# Recognition of a starvation-inducible protein by a minibinder

The target was a starvation-inducible protein from Nitrospirota: MKTFLFLAGFMLLINGCSYAVSRDLVAQSDKSITLQQIQADPARLAGTTVILGGEIIAIRVAKQGTLIEVLERPLDLWGKPKRTVQSGGRFLLLHSRALDTIVFTPGREITAAAQVKGTFEKGLTGEEIEHPLLVTRELKLWERERAADRPIWWDPLHDPHAQPRRE

The starting binder was: NDPGFDLPNMLLTNELRKKAKKIRKIAEDKGDPEAERLYKALYETIEISKKLSPDSASIILDRATAIAEAFLASQ

Here is the predicted structure of the unmutated complex.
């Protein structure tokens, strides 16, 4: 049947492409749960694994692990954040290892398979806004946007999404 | 680099703030003056801890957490 062959071909393309996180974690994730639902009742959804991604807003690193504040974006078929789609809000990722802040910088895009833990009562930049807190099970960092994909006039200092300079 | 950043104390502070909010709700719902004094003291302790070394902050945050937990368990 043409429909069966098309679906089989589509499944091979998906399996042949590197999805953001492992197939096992995708299978364990609840795809019906949105960031808005987690924001509304984090305690009810604690322990649930979801796949979320977006742009790094802020990162704090210690030897015991890393906190990442993320501006959520809807994901494409490969689990990559859709840069031009409206954000669903912010969330915090708790990662068990110290990440390299030369590599993981504000403006970079990430996708995580993460377990809902609860809330964090404050943003990493000091806002008095409660955010969902999730614990990473797997974390993917997407490659930087190529220079050819940006307008020639683009200046990192003028783009609000540009990465801040490191000291 | 933030050499003053201590992840365990940040997480501990986050959990203590949640307990202080629960105790504040008890104070408001019941008009309980002990609960009112306690949640205000817990918020003050959190602010003081930001001015301490990580080791000193950990000690007072652990003590504050134990007091908050004992109060909540008594409810």
């Amino acid at each position: 049947m043409k429909t069966f062959l098309f679906l089989a071909g589509f499944m091979l393309l998906i399996n042949g492409c590197s999805y953001a996180v492992s197939r096992d974690l995708v299978a364990q994730s609840d795809k019906s749960i949105t960031l808005q639902q987690i924001q509304a009742d984090p305690a009810r959804l604690a322990g649930t694994t979801v796949i979320l991604g977006g742009e790094i807003i802020a990162i704090r690193v210690a030897k015991q692990g890393t906190l990442i504040e993320v501006l959520e974006r809807p994901l494409d078929l490969w689990g990559k954040p859709k840069r031009t789609v409206q954000s669903g809000g912010r969330f915090l990722l708790l990662h068990s290892r110290a990440l390299d802040t030369i590599v993981f910088t504000p403006g970079r895009e990430i996708t995580a398979a993460a377990q809902v833990k609860g809330t964090f009562e404050k943003g990493l930049t000091g806002e008095e806004i409660e955010h969902p807190l999730l614990v990473t099970r797997e974390l993917k960092l997407w490659e930087r946007e190529r220079a050819a994909d940006r307008p020639i006039w683009w200046d990192p200092l003028h783009d609000p999404h540009a990465q801040p300079r490191r000291e | 680099n933030d050499p003053g950043f201590d992840l365990p104390n940040m997480l501990l502070t986050n959990e203590l703030r949640k307990k202080a909010k629960k105790i504040r709700k008890i104070a408001e719902d019941k008009g309980d003056p002990e609960a009112e004094r306690l949640y205000k003291a817990l918020y003050e302790t959190i602010e003081i801890s930001k001015k301490l070394s990580p080791d000193s902050a950990s000690i007072i945050l652990d003590r504050a957490t134990a007091i908050a937990e004992a109060f909540l368990a008594s409810q």

All structures and binding outcomes described here were predicted by computation, not measured.

## The first helix and its leading loop

The first step changed Leu7 to Tyr and Lys18 to Leu in the binder's first helix. Leu7 had nestled among target Gln64, Gly65, Leu67 and Leu94, while Lys18 had touched target Glu121 and hydrogen-bonded to the backbone of Thr119. The pair was expected to reduce affinity, so the starting design remained the template, the best design so far. No reliable binding geometry emerged. The ring may have been too bulky, and a leucine side chain cannot donate a hydrogen bond.

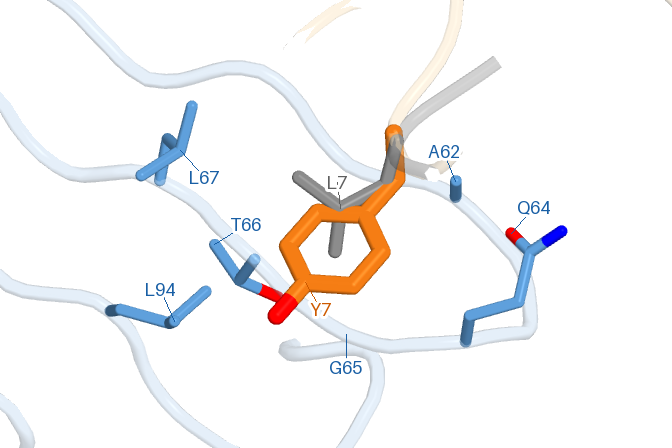
Leu7 to Tyr, overlaid on the template's pose, with the old side chain gray, the new one orange and target residues, including Gln64, Leu67 and Leu94, blue. These views use one predicted model apiece and draw its polar contacts as dashes; the description keeps to bonds found in a majority of the models.

Step two changed Asp29 to Glu in the first helix and Pro33 to Glu in the second. Neither binder residue had made lasting contact with the target. Predicted affinity stayed about the same, and the template was kept. Neither glutamate found a steady partner, which probably explained the indifference.

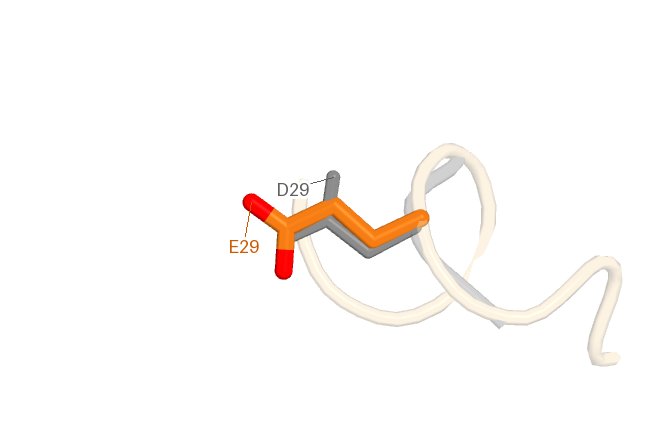
Asp29 to Glu, with no target residue near enough to be drawn.

In the binder's leading loop, step three changed Phe5 to Asp and Asp6 to His. Phe5 had lain across target Arg60, Val61 and Ala62, whereas Asp6 had only grazed target Gln64. Affinity was expected to fall, and the edits were dropped. The variant could not be placed with confidence. A small carboxylate, costly to strip of water, was plausibly a poor substitute for a ring covering a strand.

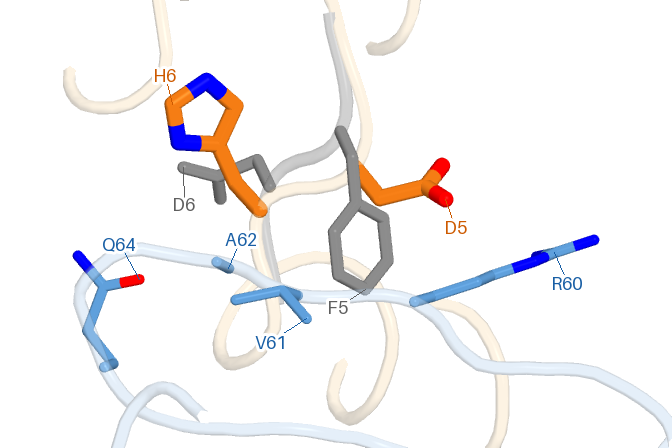
Phe5 to Asp and Asp6 to His, beside target Arg60, Val61, Ala62 and Gln64.

Step four combined Phe5 to Met, over the same target strand, with Arg17 to His. Binder Arg17 had rested against target Glu121, near the like charge of Lys122. The edits were expected to leave affinity essentially unchanged and were not adopted. Met5 kept the ring's partners, suggesting that a flexible nonpolar chain could serve there, and His17 hydrogen-bonded to target Glu121. The repulsion between binder Lys50 and target Lys122 also disappeared. Perhaps offsetting these gains, binder Asp2 lost its salt bridge to target Arg60, and binder Met10 left target Leu67.

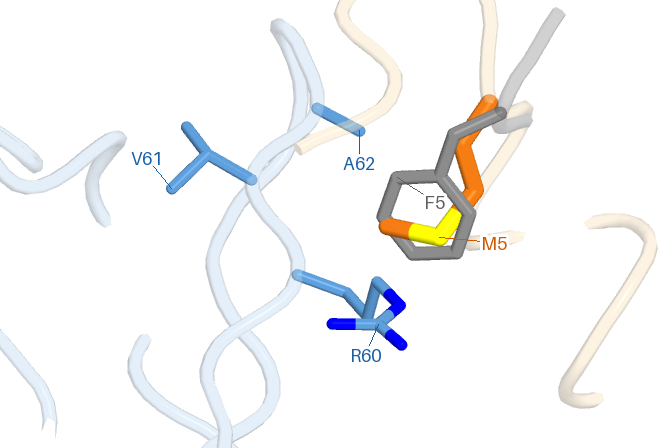
Phe5 to Met, beside target Arg60, Val61 and Ala62.

Step five changed Asn14 to Trp and Lys18 to His. Both original helix residues had hydrogen-bonded to the target backbone at Thr119, and Asn14 had also bonded to it at Glu121 while touching target Phe120. The prediction was for reduced affinity, so the template stood. No trustworthy pose resulted. Bonds to a backbone demand precise reach, which a bulky indole and a histidine shorter than lysine may both have missed.

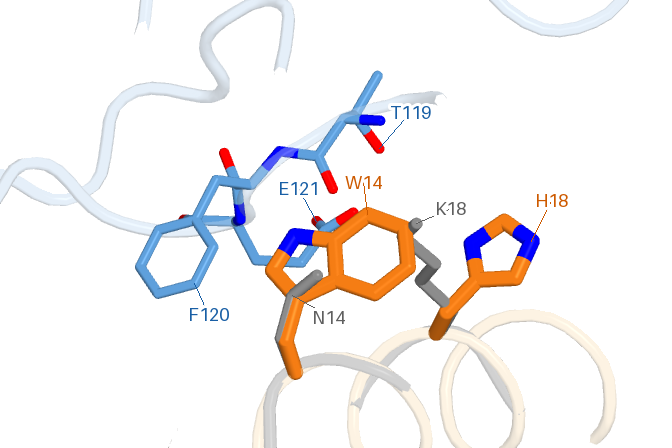
Asn14 to Trp and Lys18 to His, overlaid on the template's pose near target Thr119, Phe120 and Glu121.

Step six brought Asp2 to Pro and Phe5 to Glu into the loop, replacing the salt-bridge partner of target Arg60 and the ring beside it. This pair was expected to reduce affinity and was set aside. Its contacts remained uncertain, but giving up an ion pair and a nonpolar cover together probably outweighed any attraction between Glu5 and the target arginine.

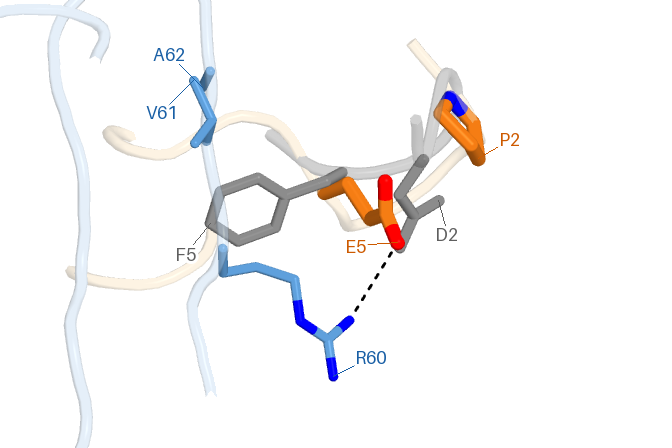
Asp2 to Pro and Phe5 to Glu, beside target Arg60, Val61 and Ala62.

Step seven paired Leu11 to Asn with Arg17 to His, at helix positions that had touched target Leu94 and Glu121 respectively. Computed affinity declined, leaving the template in place. No convincing complex was obtained. Since His17 had been tolerated in step four, suspicion fell mainly on Asn11, a polar amide where two leucines had met.

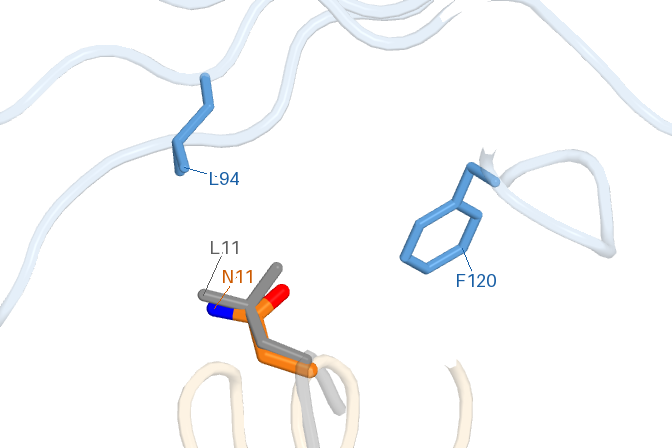
Leu11 to Asn, overlaid on the template's pose near target Leu94 and Phe120.

## The amino terminus and the nonpolar contacts

Step eight changed Asn1 to Leu and Met10 to Ala. Asn1, at the binder's tip, had lacked a steady partner, while Met10 in the first helix had touched target Leu67 and Phe120. Together they were expected to enhance affinity greatly, and this variant became the template. Leu1 lay against target Val61, Ala62 and Lys63, while Ala10 merely brushed target Phe120. Binder Asp2 now leaned on target Arg60 and hydrogen-bonded to Val61, including backbone to backbone. The leucine may have fastened the loop along the target strand, and the smaller alanine may have let it settle.

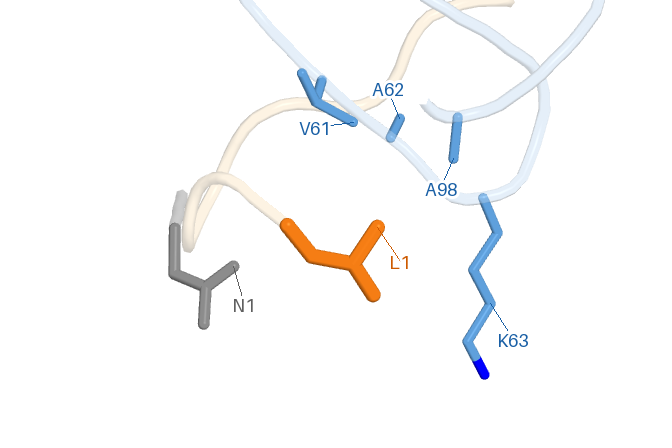
Asn1 to Leu, with the old binder overlaid on the new pose near target Val61, Ala62 and Lys63.

Step nine tried Phe5 to Glu with Lys18 to Leu. In the new template, Phe5 had reached target Leu67 as well as Arg60 through Ala62, and Lys18 had bonded to both backbone and side chain of target Thr119. A large reduction in affinity was expected, and neither edit was retained. The binding arrangement was unresolved. Apparently the new terminal contacts could not compensate for losing the ring and the helix's hydrogen bonds to that threonine from Lys18.

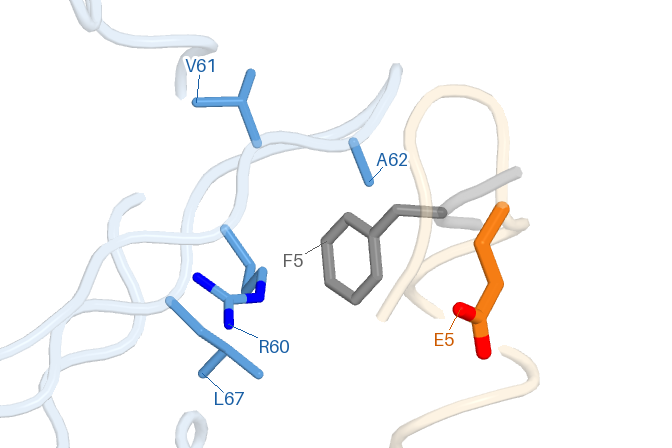
Phe5 to Glu, beside target Arg60, Val61, Ala62 and Leu67.

Step ten returned Leu1 to Asn and changed Lys18 to Gln. The leucine had covered target Val61 through Lys63, and the lysine had engaged target Thr119 and Glu121. These edits were expected to reduce affinity, so the template held. Asn1 only skimmed target Val61, Ala62 and Thr101. Gln18 still bonded to target Thr119, though not to its backbone, and binder Asp2 and Asp6 lost hydrogen bonding to target Val61 and Gln64, although the backbone pairing survived. This fitted a role for Leu1 as an anchor without isolating it.

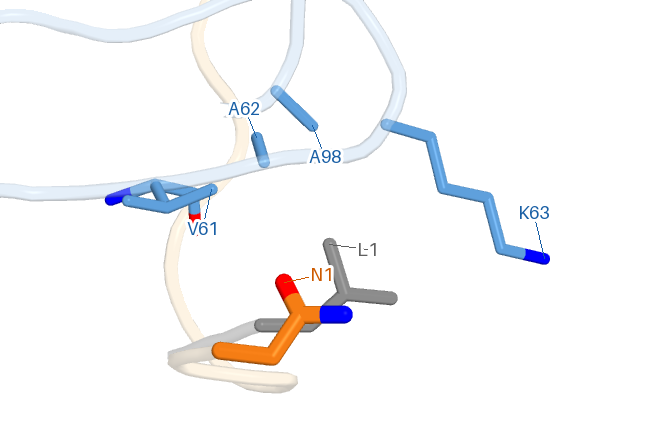
Leu1 to Asn, beside target Val61, Ala62, Lys63 and Ala98.

At the start of the first helix, step eleven changed Leu7 to Tyr and Pro8 to His. Both original residues had touched target Gln64, with Leu7 extending to target Leu67 and Leu94. Predicted affinity fell sharply, and the variant was discarded. It had no dependable pose. Tyr7 had now appeared in two unfavorable pairs, hinting that the site lacked room for a long ring with a polar tip.

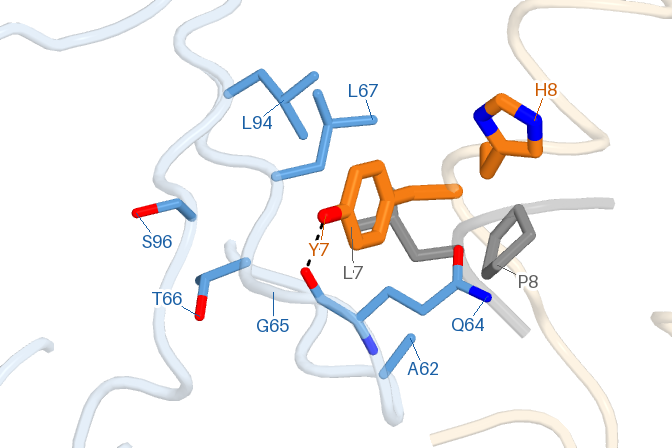
Leu7 to Tyr and Pro8 to His, near target Gln64, Gly65, Leu67 and Leu94.

Step twelve changed Phe5 to Leu and Leu7 to Met, where the old side chains had converged on target Leu67. The combination was expected to reduce affinity greatly and was not carried forward. No contacts could be assigned to explain the loss. Because both replacements were nonpolar, shape probably mattered here as well as hydrophobicity.

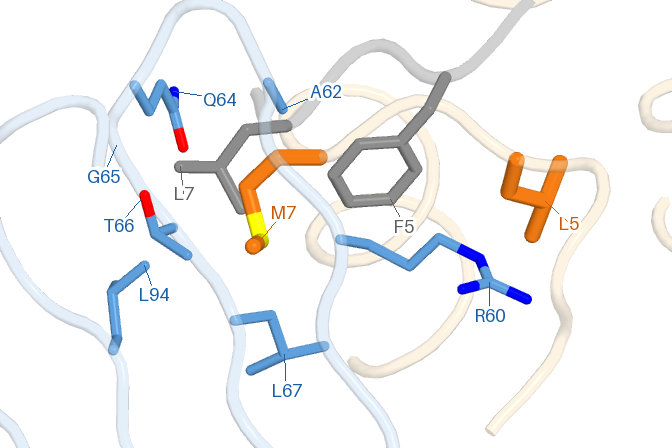
Phe5 to Leu and Leu7 to Met, near target Arg60, Gln64, Leu67 and Leu94.

Step thirteen joined Leu1 to Phe with Asn14 to Asp. Leu1 had rested on target Val61 through Lys63, and Asn14 had bonded to the backbone of target Thr119 and Glu121. The template stayed, as affinity was expected to drop steeply. The variant's position was uncertain. Aspartate matches asparagine in size but lacks its hydrogen-bond donor, and target Glu121 may have repelled it. A poor fit of Phe1 was also possible.

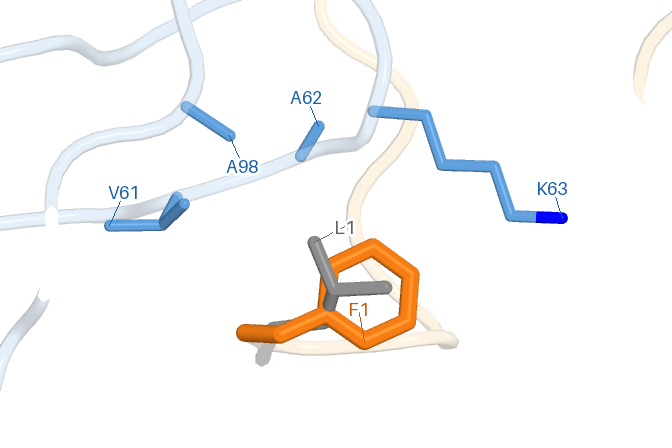
Leu1 to Phe, beside target Val61, Ala62, Lys63 and Ala98.

Step fourteen changed Phe5 to Pro and Pro8 to Ser, replacing the ring over target Arg60 through Ala62 and the proline against target Gln64. Much lower affinity was predicted, and both edits were left behind. No clear bound arrangement appeared. Moving a proline could have reshaped the turn from loop into helix, besides removing the aromatic surface.

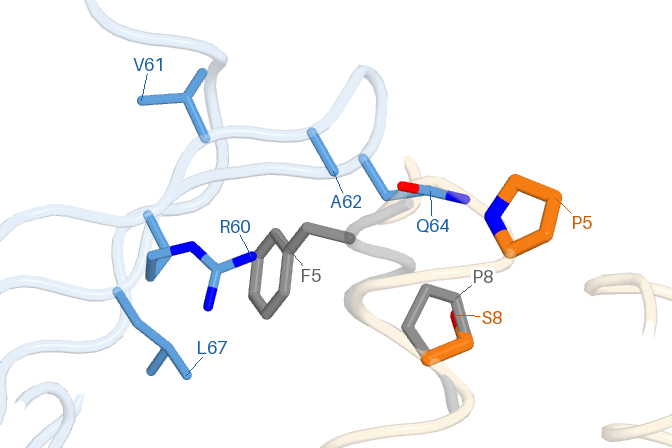
Phe5 to Pro and Pro8 to Ser, overlaid on the template's pose near target Arg60, Ala62, Gln64 and Leu67.

Step fifteen made the edits Leu1 to Tyr and Phe5 to Asn, at loop positions that had shared target Val61 and Ala62. They were expected to reduce affinity severely, and the template was unchanged. Modelling gave no secure placement. Added polarity at both positions may have loosened the loop's hold on the strand.

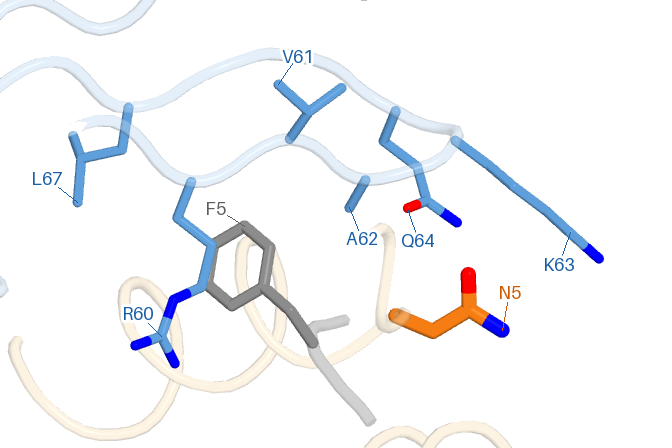
Phe5 to Asn, near target Arg60, Val61, Ala62 and Leu67.

## Charged flanks and backbone partners

Step sixteen changed Asp2 to Ser and Lys50 to Glu. Asp2 had formed a salt bridge with target Arg60 and bonded to the backbone of Val61, while Lys50, in the second helix, had sat near the positive charge of target Lys122. A large enhancement of affinity was expected, making this variant the template. Ser2 gave up the salt bridge but lay against target Arg60 and Val61 and preserved the hydrogen bonds. Glu50 had no persistent partner. Binder Asp6 lost its bond to target Gln64, as did binder Lys18 to the side chain of target Thr119. Direct contacts thus explained little of the gain, which may have come from relieved repulsion, a closer fit of serine, or both.

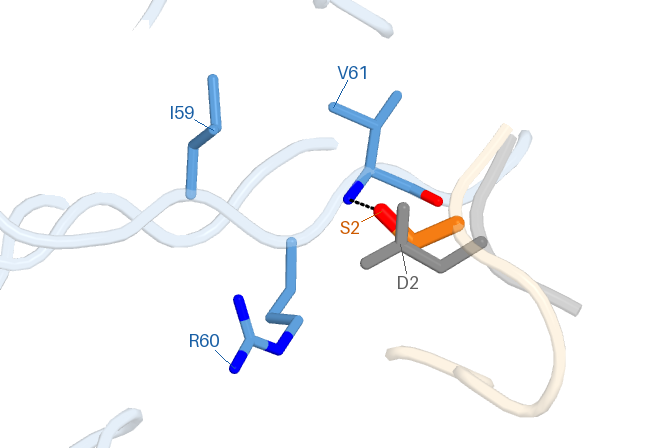
Asp2 to Ser, beside target Ile59, Arg60 and Val61.

Step seventeen changed Ser2 to Met and Asn14 to Arg. Both small residues had bonded to the target backbone, Ser2 at Val61 and Asn14 at Thr119 and Glu121. The edits were expected to reduce affinity greatly and were rejected. No credible pose was found, but long side chains probably could not reproduce such short-range bonds.

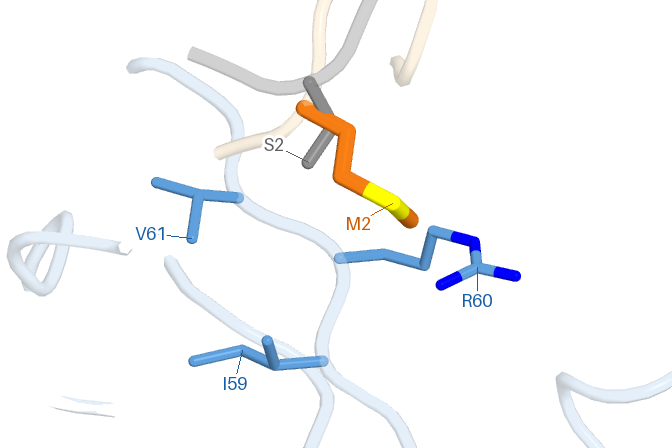
Ser2 to Met, overlaid on the template's pose near target Ile59, Arg60 and Val61.

## The interface as a whole

The best design came from step sixteen and carried Asn1 to Leu, Asp2 to Ser, Met10 to Ala and Lys50 to Glu. Its interface was confidently modelled, and its predicted affinity was far above that of the start.

Its sequence was: LSPGFDLPNALLTNELRKKAKKIRKIAEDKGDPEAERLYKALYETIEISEKLSPDSASIILDRATAIAEAFLASQ

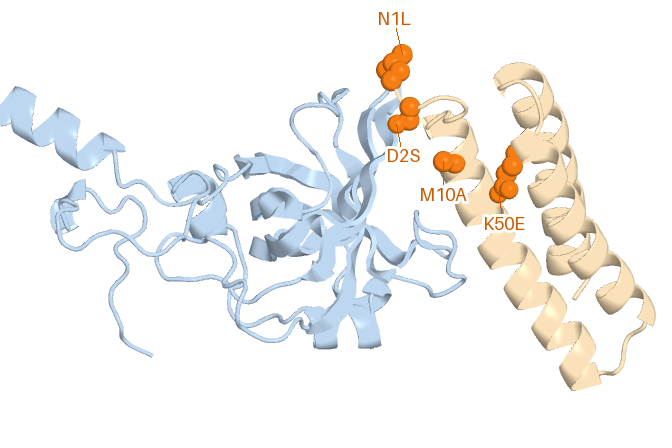
The final complex, with the target pale blue, the binder pale orange and side chains that differ from the start as orange spheres.

The predictions favored a binder loop laid along target Arg60 through Lys63, with leucine at position 1, a small hydrogen-bonding residue at 2 and phenylalanine at 5, where methionine also seemed tolerable. In the first helix they favored Leu7 and Leu11 against the target's leucine patch, Pro8 beside target Gln64, and the donors Asn14 and Lys18 facing the target backbone around Thr119. Alanine sufficed at position 10. In the final model, binder Arg17 formed a salt bridge with target Glu128, and binder Lys21 paired with target Glu121 and Glu130, while position 50 no longer set a positive charge near target Lys122.

Because the edits came in pairs, these individual preferences remained inferences. The predictions disfavored designs with polar residues or proline at binder position 5, aromatic rings at 1 or 7, a polar residue at 11, or replacements for the donors at 14 and 18. Even nonpolar exchanges were disfavored when made at 5 and 7 together.